# Nanobody substitutions against a DUF3942 domain-containing protein

The target is a DUF3942 domain-containing protein.

Target sequence: MKKVDFRFEFTTKLKEYLDDEKDEKIIKDGHRDVIFHYLYALETEIGVVKNPNFTFFASGRRSHIVLENVEFKTEVNVKSNIIEITKIVDNVAIPLDTIVAKDRELFALGRNEKFSVQILEQYLFDTFGEKLGLK

Starting nanobody sequence: QVQLVESGGGLVQPGGSLRLSCAASGFTFDDYLMTWVRQAPGKGPEWIATILFNGDAFYADSTKGRFTISRDNAKNTLYLQMTSLKPEDTALYYCARAPYYGNGKEGEDYRGPGTQVTVSS

Structure prediction before any mutation:
């Protein structure tokens, strides 16, 4: 059995647990460094689009991609320390997922698993797949 | 007051190297995408490179492999290391900040006055 100083371990873990700035940083950095980075790279592959029915916007804290009547949206909600993932069809919002900080990582609650670029791609497929004939 | 001030330009021979700097003040540097853009006389602006919040960099095909963008967030400074310079690289080089990316380009909301780079024998 590993020898453990309970007082040291307890106070260390409690300080880590009570660090509200840690979760906020994980969420903000997650959107900025993973979601934004992926969407930026995706848009650079698309290039300049002059079609007025297509809009692409991404920042460190939110993004939206609009194709005609369908929109994909991500947004950091700082009050809740989450990333909200939303599909909008004909101005009706349909929540796709909520991403939280769990175990110092991004976690997709709706999929009950660690968030990844593959999950982000699934959200995009769920949003635009039918319109683009990707099924 | 937002300021971006470029430096490090000048006259250099073909094949030479230069390092441009862009000193930023008056805003939270870490919260912005940073770009280098150049403009040759009589031509429109040409995007050179963008560096993301996390330090990942993207380059135009014309300068890929020869130019390196970097940022030092602790010093509020953006850099462009240029090597293997060619006469066609002669231009006014300026940095710009962008809070977002949209519609195929960075949403530049402020740029510096630029620094002249002249590549000539």
């Amino acid at each position: 059995m590993k020898k453990v100083d309970f007082r040291f371990e307890f106070t260390t873990k409690l300080k880590e647990y009570l660090d509200d700035e840690k979760d906020e940083k994980i969420i903000k950095d997650g959107h900025r460094d993973v979601i934004f980075h992926y969407l930026y790279a995706l848009e650079t592959e698309i290039g300049v689009v002059k079609n007025p029915n297509f809009t692409f916007f991404a920042s460190g804290r939110r993004s939206h991609i609009v194709l005609e009547n369908v929109e994909f949206k991500t947004e950091v909600n700082v009050k809740s320390n989450i990333i909200e993932i939303t599909k909008i069809v004909d101005n009706v919002a349909i929540p796709l997922d909520t991403i939280v900080a769990k175990d110092r990582e991004l976690f997709a609650l709706g999929r009950n698993e660690k968030f990844s670029v593959q999950i982000l791609e699934q959200y995009l497929f769920d949003t635009f797949g039918e319109k683009l004939g990707l099924k | 007051q937002v300021q971006l001030v470029e430096s490090g330009g000048g006259l250099v021979q073909p094949g030479g190297s230069l390092r441009l700097s862009c000193a930023a003040s008056g805003f939270t540097f870490d919260d912005y995408l940073m770009t280098w853009v150049r403009q040759a006389p009589g031509k429109g602006p040409e995007w050179i490179a963008t560096i993301l919040f996390n330090g990942d960099a993207f380059y135009a095909d014309s300068t890929k492999g020869r130019f390196t963008i970097s940022r030092d967030n602790a010093k509020n400074t953006l850099y462009l290391q240029m090597t293997s310079l060619k006469p066609e690289d002669t231009a006014l080089y300026y940095c710009a900040r962008a809070p977002y990316y949209g519609n195929g380009k960075e949403g530049e909301d402020y740029r510096g006055p630029g620094t002249q780079v002249t590549v000539s024998s």

All structures and all changes in binding described here are computed predictions, and none has been checked by experiment.

Step 1. The nanobody takes D56->K and F58->Y together in CDR2, and predicted affinity decreases. One substitution reverses a charge and the other adds a hydroxyl to a ring. Neither this variant nor the starting sequence can be placed reliably on the target, so there are no contacts to explain the difference. The starting sequence remains the working design.

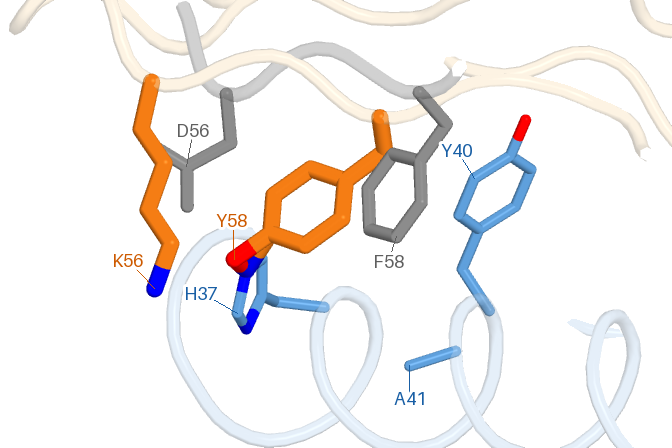
Binder substitutions D56->K and F58->Y, with old side chains in gray, new ones in orange, and target residues H37, Y40 and A41 in blue. Here and below, any dashes link polar atoms that lie close in one sampled model; only those that persist from model to model count as bonds in the text.

Step 2. With G102->S in CDR3, predicted binding is far stronger. The nanobody now has a well-defined position, in which the serine hydrogen-bonds to the backbone of target F56 and rests against target F57, both on a strand. Serine probably helps by supplying a hydroxyl that glycine lacks, and perhaps by making the loop less flexible. This variant becomes the working design.

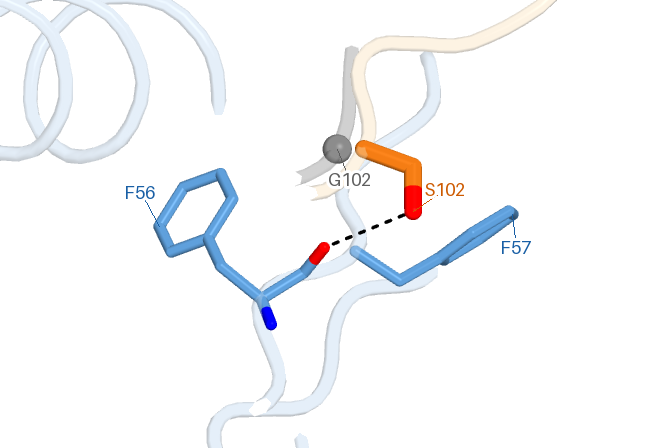
Binder G102->S with target F56 and F57.

Step 3. D31->Y in CDR1 is expected to hurt. The aspartate only grazes target R32, and the tyrosine does no more than brush target K28, D29 and R32. Neighboring binder D30 gains a salt bridge and a backbone hydrogen bond to R32, so the contacts do not readily explain the loss. Removing a negative charge near an arginine may contribute. D31 stays.

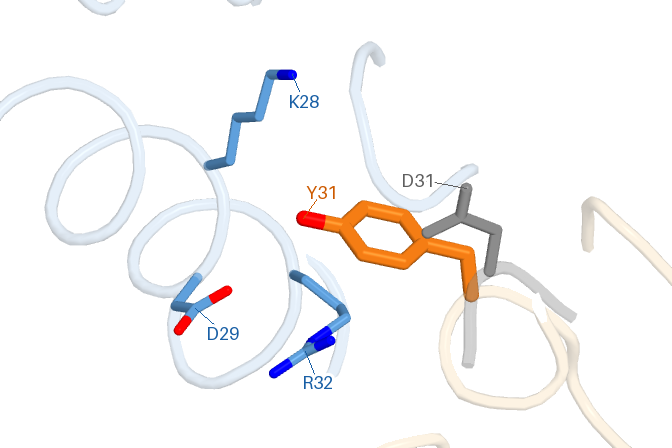
Binder D31->Y with target K28, D29 and R32.

Step 4. Substituting S102->Y is predicted to impair binding. The ring lies against target T55 and F57, but the serine's hydrogen bond to the backbone of target F56 is gone. This position seems to reward a small side chain that holds a hydroxyl close to the strand more than it rewards extra surface. The working design keeps its serine.

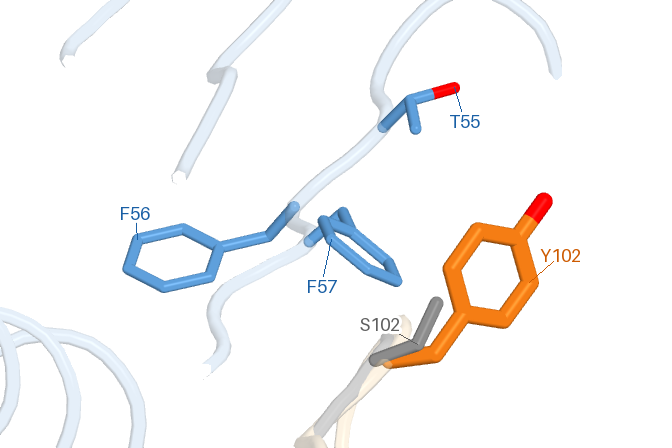
Binder S102->Y alongside target T55, F56 and F57.

Step 5. D56->T in CDR2 comes with N103->L in CDR3, and predicted affinity decreases sharply. In the working design, binder D56 contacts and hydrogen-bonds to target H37, while binder N103 holds the backbone of target F56 through both its main chain and its side chain. The variant has no dependable binding geometry. Leucine cannot make the amide's hydrogen bond, which is a plausible cause, but this step does not separate the two substitutions. The pair is dropped.

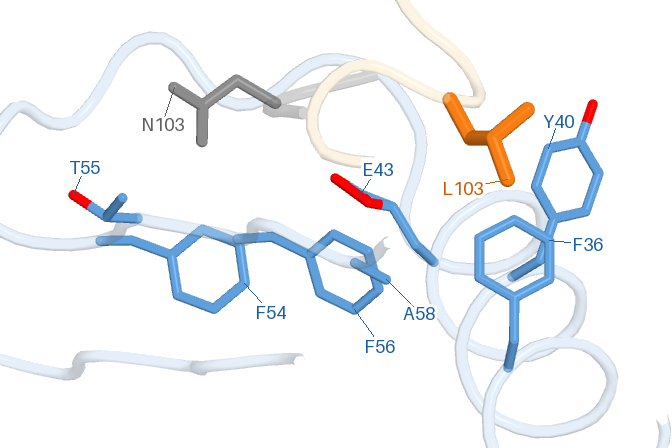
Binder N103->L, overlaid on the earlier design's pose, with target residues including F54, T55 and F56.

Step 6. Predicted binding is much weaker with the pair N54->D and Y100->V. Before the change, binder N54 lightly touches target D33 and H37, and binder Y100 lies against target F57 and S59. Afterward the nanobody's placement is uncertain. A new carboxylate near D33 could be repelled, or the branched valine could suit CDR3 poorly. Neither substitution is kept.

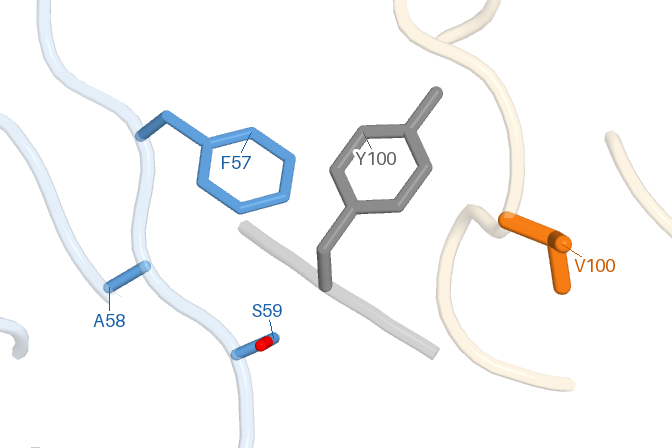
Binder Y100->V, superimposed on the earlier design's pose, with target F57, A58 and S59.

Step 7. Combining L52->I in CDR2 with Y101->N in CDR3 is expected to hurt badly. Binder L52 sits against target H37 and Y40. Binder Y101 nestles among target F36, Y40, E43 and F56, bridging helix and strand, and its backbone hydrogen-bonds to that of target A58. No reliable complex emerges for the variant. Losing such a well-surrounded ring is the likelier cause, though isoleucine's different branching may also matter. The working design is unchanged.

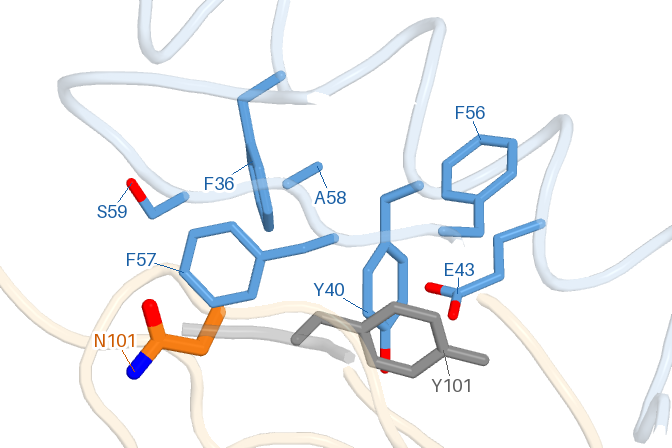
Binder Y101->N among target residues including F36, Y40, E43 and F56.

Step 8. F53->D, alone in CDR2, greatly decreases predicted affinity. The phenylalanine fits against target R32, F36 and G60, whereas the aspartate variant cannot be positioned with any certainty. An acid might look attractive beside R32, but the result suggests that this patch needs a broad nonpolar face to cover F36 and its neighbors. F53 is retained.

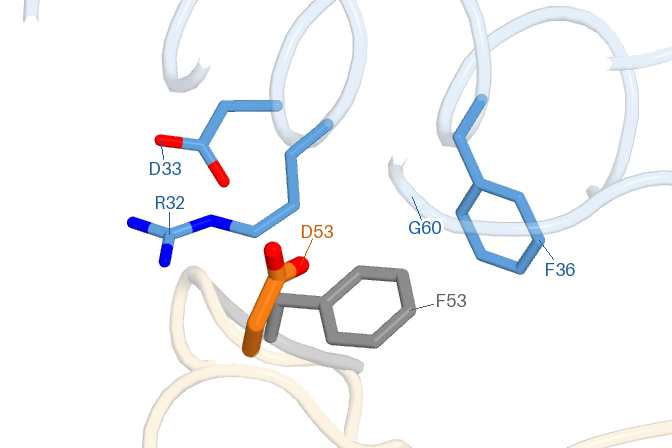
Binder F53->D, laid onto the earlier design's pose, with target R32, D33, F36 and G60.

Step 9. D31->P in CDR1 and E106->D in CDR3 are together predicted to impair binding severely. Binder D31 has only a glancing contact with target R32, and binder E106 hydrogen-bonds to target Y40. With both replaced, the bound arrangement is no longer well defined. Proline may distort CDR1 and the shorter acid may fall short of Y40, but their effects cannot be told apart. Both are set aside.

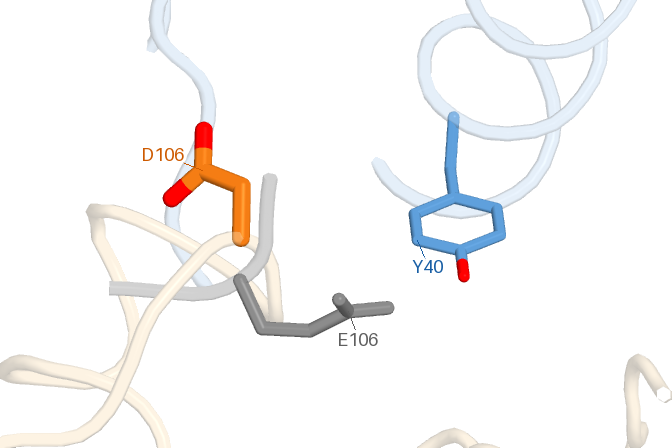
Binder E106->D, overlaid on the earlier design's pose, with target Y40.

Step 10. D56->T is paired with F58->K in CDR2, and predicted affinity increases. Locally, contacts are lost: the threonine gives up the aspartate's hold on target H37, and the lysine only skims target Y40, where the phenylalanine was packed. Binder E106 also loses its hydrogen bond to Y40. However, binder F53 and N54 now settle against H37, and N54 hydrogen-bonds to it, so the gain may come from a reseating of the loop. Neither substitution can be credited alone, and both enter the working design.

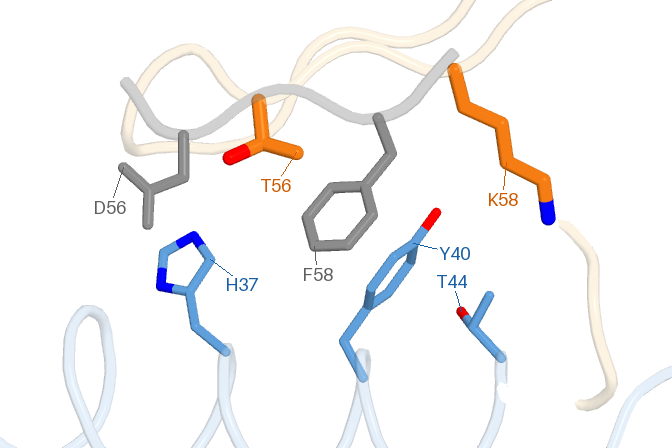
Binder D56->T and F58->K with target H37, Y40 and T44.

Step 11. E106->F in CDR3 is expected to help. In the current working design the glutamate has no lasting contact with the target, while the phenylalanine lies against target Y40. Exchanging an idle charge for a ring that can cover part of a tyrosine is a reasonable explanation for the gain. F106 is carried forward.

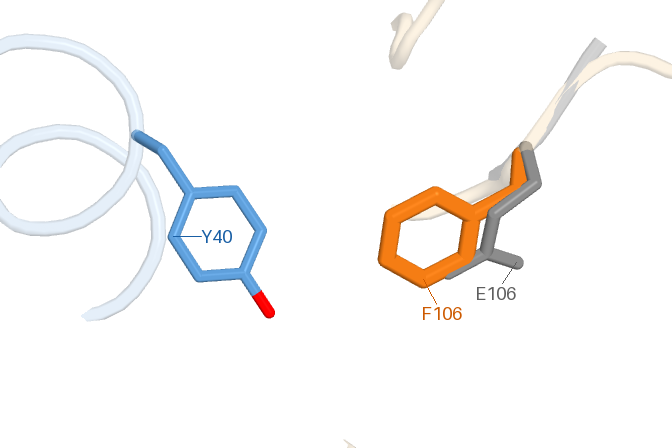
Binder E106->F beside target Y40.

Step 12. With L52->F, predicted binding is far weaker. The phenylalanine keeps the leucine's contacts with target H37 and Y40 and also reaches target F36, so the contacts alone do not account for the drop. The ring may be too bulky for a space against the helix that leucine already fills, making its neighbors fit less well. L52 stays.

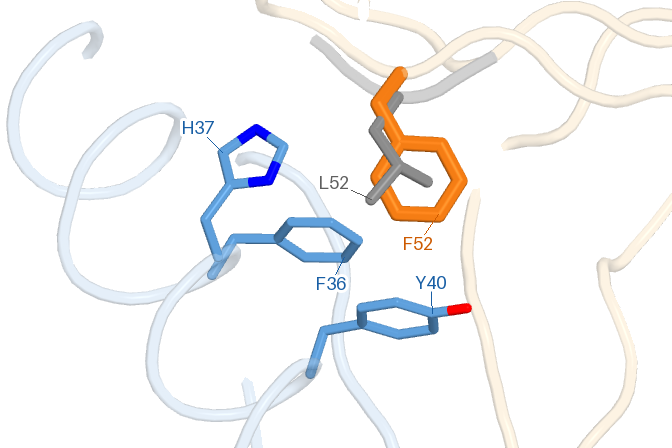
Binder L52->F with target F36, H37 and Y40.

Step 13. Y100->N leaves predicted affinity essentially unchanged. The asparagine still lies against target F57 and loses only the contact with target S59. A ring therefore seems dispensable here, which suggests that the loss in step 6 comes from N54->D, from valine in particular, or from their combination. The working design keeps Y100.

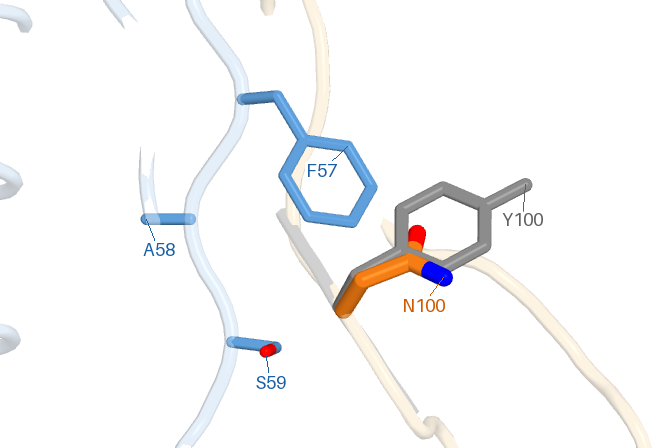
Binder Y100->N alongside target F57, A58 and S59.

Step 14. When N54->S and Y101->H are made together, predicted affinity decreases steeply. Serine loses the asparagine's hydrogen bonds to target H37, and binder L52 also loses contact with that residue. Histidine preserves the tyrosine's hydrogen bonds to target E43 and A58 and its contact with target Y40, but no longer packs against target F36, E43 or F56. New backbone hydrogen bonds, from binder D30 to target R32 and from binder N103 and G104 to E43, do not compensate. Close packing appears important, although either substitution could be responsible. Neither is kept.

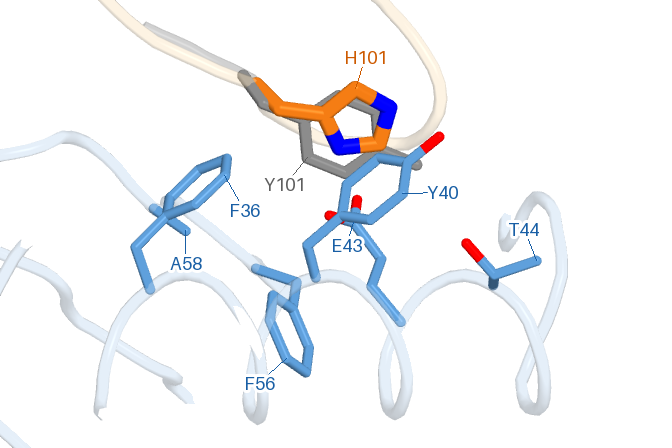
Binder Y101->H among target residues including F36, Y40, E43 and F56.

Step 15. N103->R is predicted to impair binding. The arginine hydrogen-bonds to the backbone of target V49 and F54, but the asparagine's main-chain and side-chain bonds to target F56 disappear, and binder S102 comes away from target F57. The long side chain apparently finds its new partners at the expense of the close pairing between CDR3 and the strand. N103 remains.

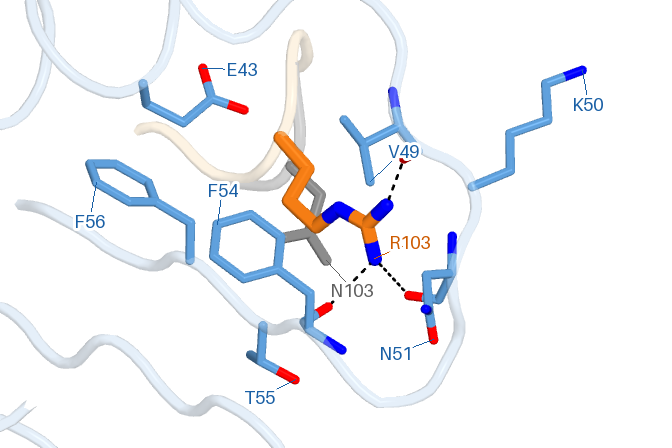
Binder N103->R with target residues including V49, F54 and F56.

Step 16. N54->Y in CDR2 gives weaker predicted binding. The tyrosine rests against target D33 and H37, but lacks the hydrogen bonds that the asparagine makes to H37 through its backbone and side chain. Much as at binder position 102, a well-placed polar group seems to be worth more than a larger contact surface. The asparagine is kept.

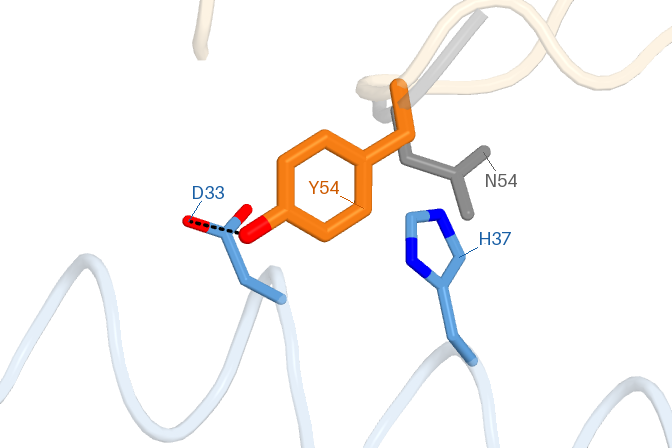
Binder N54->Y with target D33 and H37.

Step 17. D30->S in CDR1 makes no appreciable difference to predicted binding. Aspartate and serine both only brush target R32, as might be expected of a position at the rim of the interface where charge contributes little. The working design keeps D30.

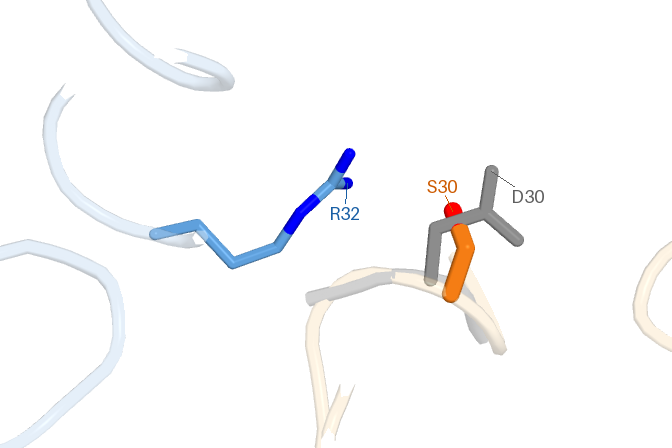
Binder D30->S near target R32.

The best design of the series is the working design from step 11, which carries D56->T, F58->K, G102->S and E106->F. Its predicted binding is far stronger than that of the starting nanobody, and its interface is modelled with confidence.

Final nanobody sequence: QVQLVESGGGLVQPGGSLRLSCAASGFTFDDYLMTWVRQAPGKGPEWIATILFNGTAKYADSTKGRFTISRDNAKNTLYLQMTSLKPEDTALYYCARAPYYSNGKFGEDYRGPGTQVTVSS

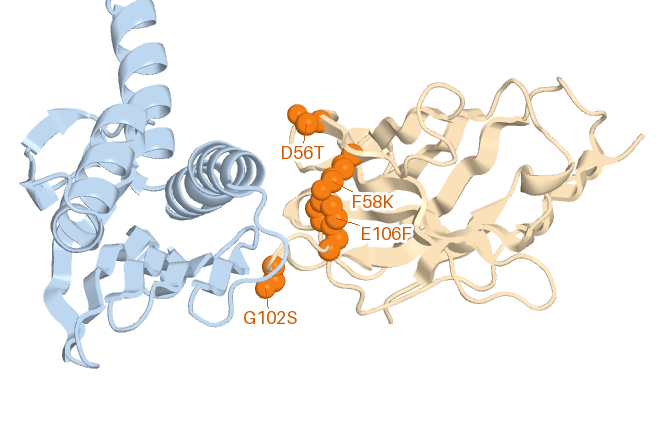
The whole final complex, with the target in pale blue, the binder in pale orange, and side chains that differ from the start as orange spheres.

The predictions favor a binder that covers the target's helical face at F36, H37 and Y40 while hydrogen-bonding to the strand from F56 to A58. In CDR3, this means a large aromatic residue, Y101, spanning helix and strand, followed by the compact polar S102 and N103, which engage the backbone of target F56. Binder F106 adds a ring against target Y40. In CDR2, the preference is for a medium-sized aliphatic L52, an aromatic F53, and an amide, N54, that hydrogen-bonds to target H37, with T56 and K58 favored as a pair. In the final model, CDR1 contributes L33 against target F36 and the acidic D31, which there forms salt bridges with target R32 and R61. Binder positions 30 and 100 are more forgiving, accepting serine and asparagine respectively.

The predictions argue against large rings at binder positions 31, 52, 54 and 102, an acid at 53, glycine at 102 and arginine at 103. Shrinking Y101 also looks risky, though it is only tried alongside other substitutions. Added bulk is favored where it replaces an idle side chain beside target Y40, and disfavored where it costs a hydrogen bond to target H37 or to the strand.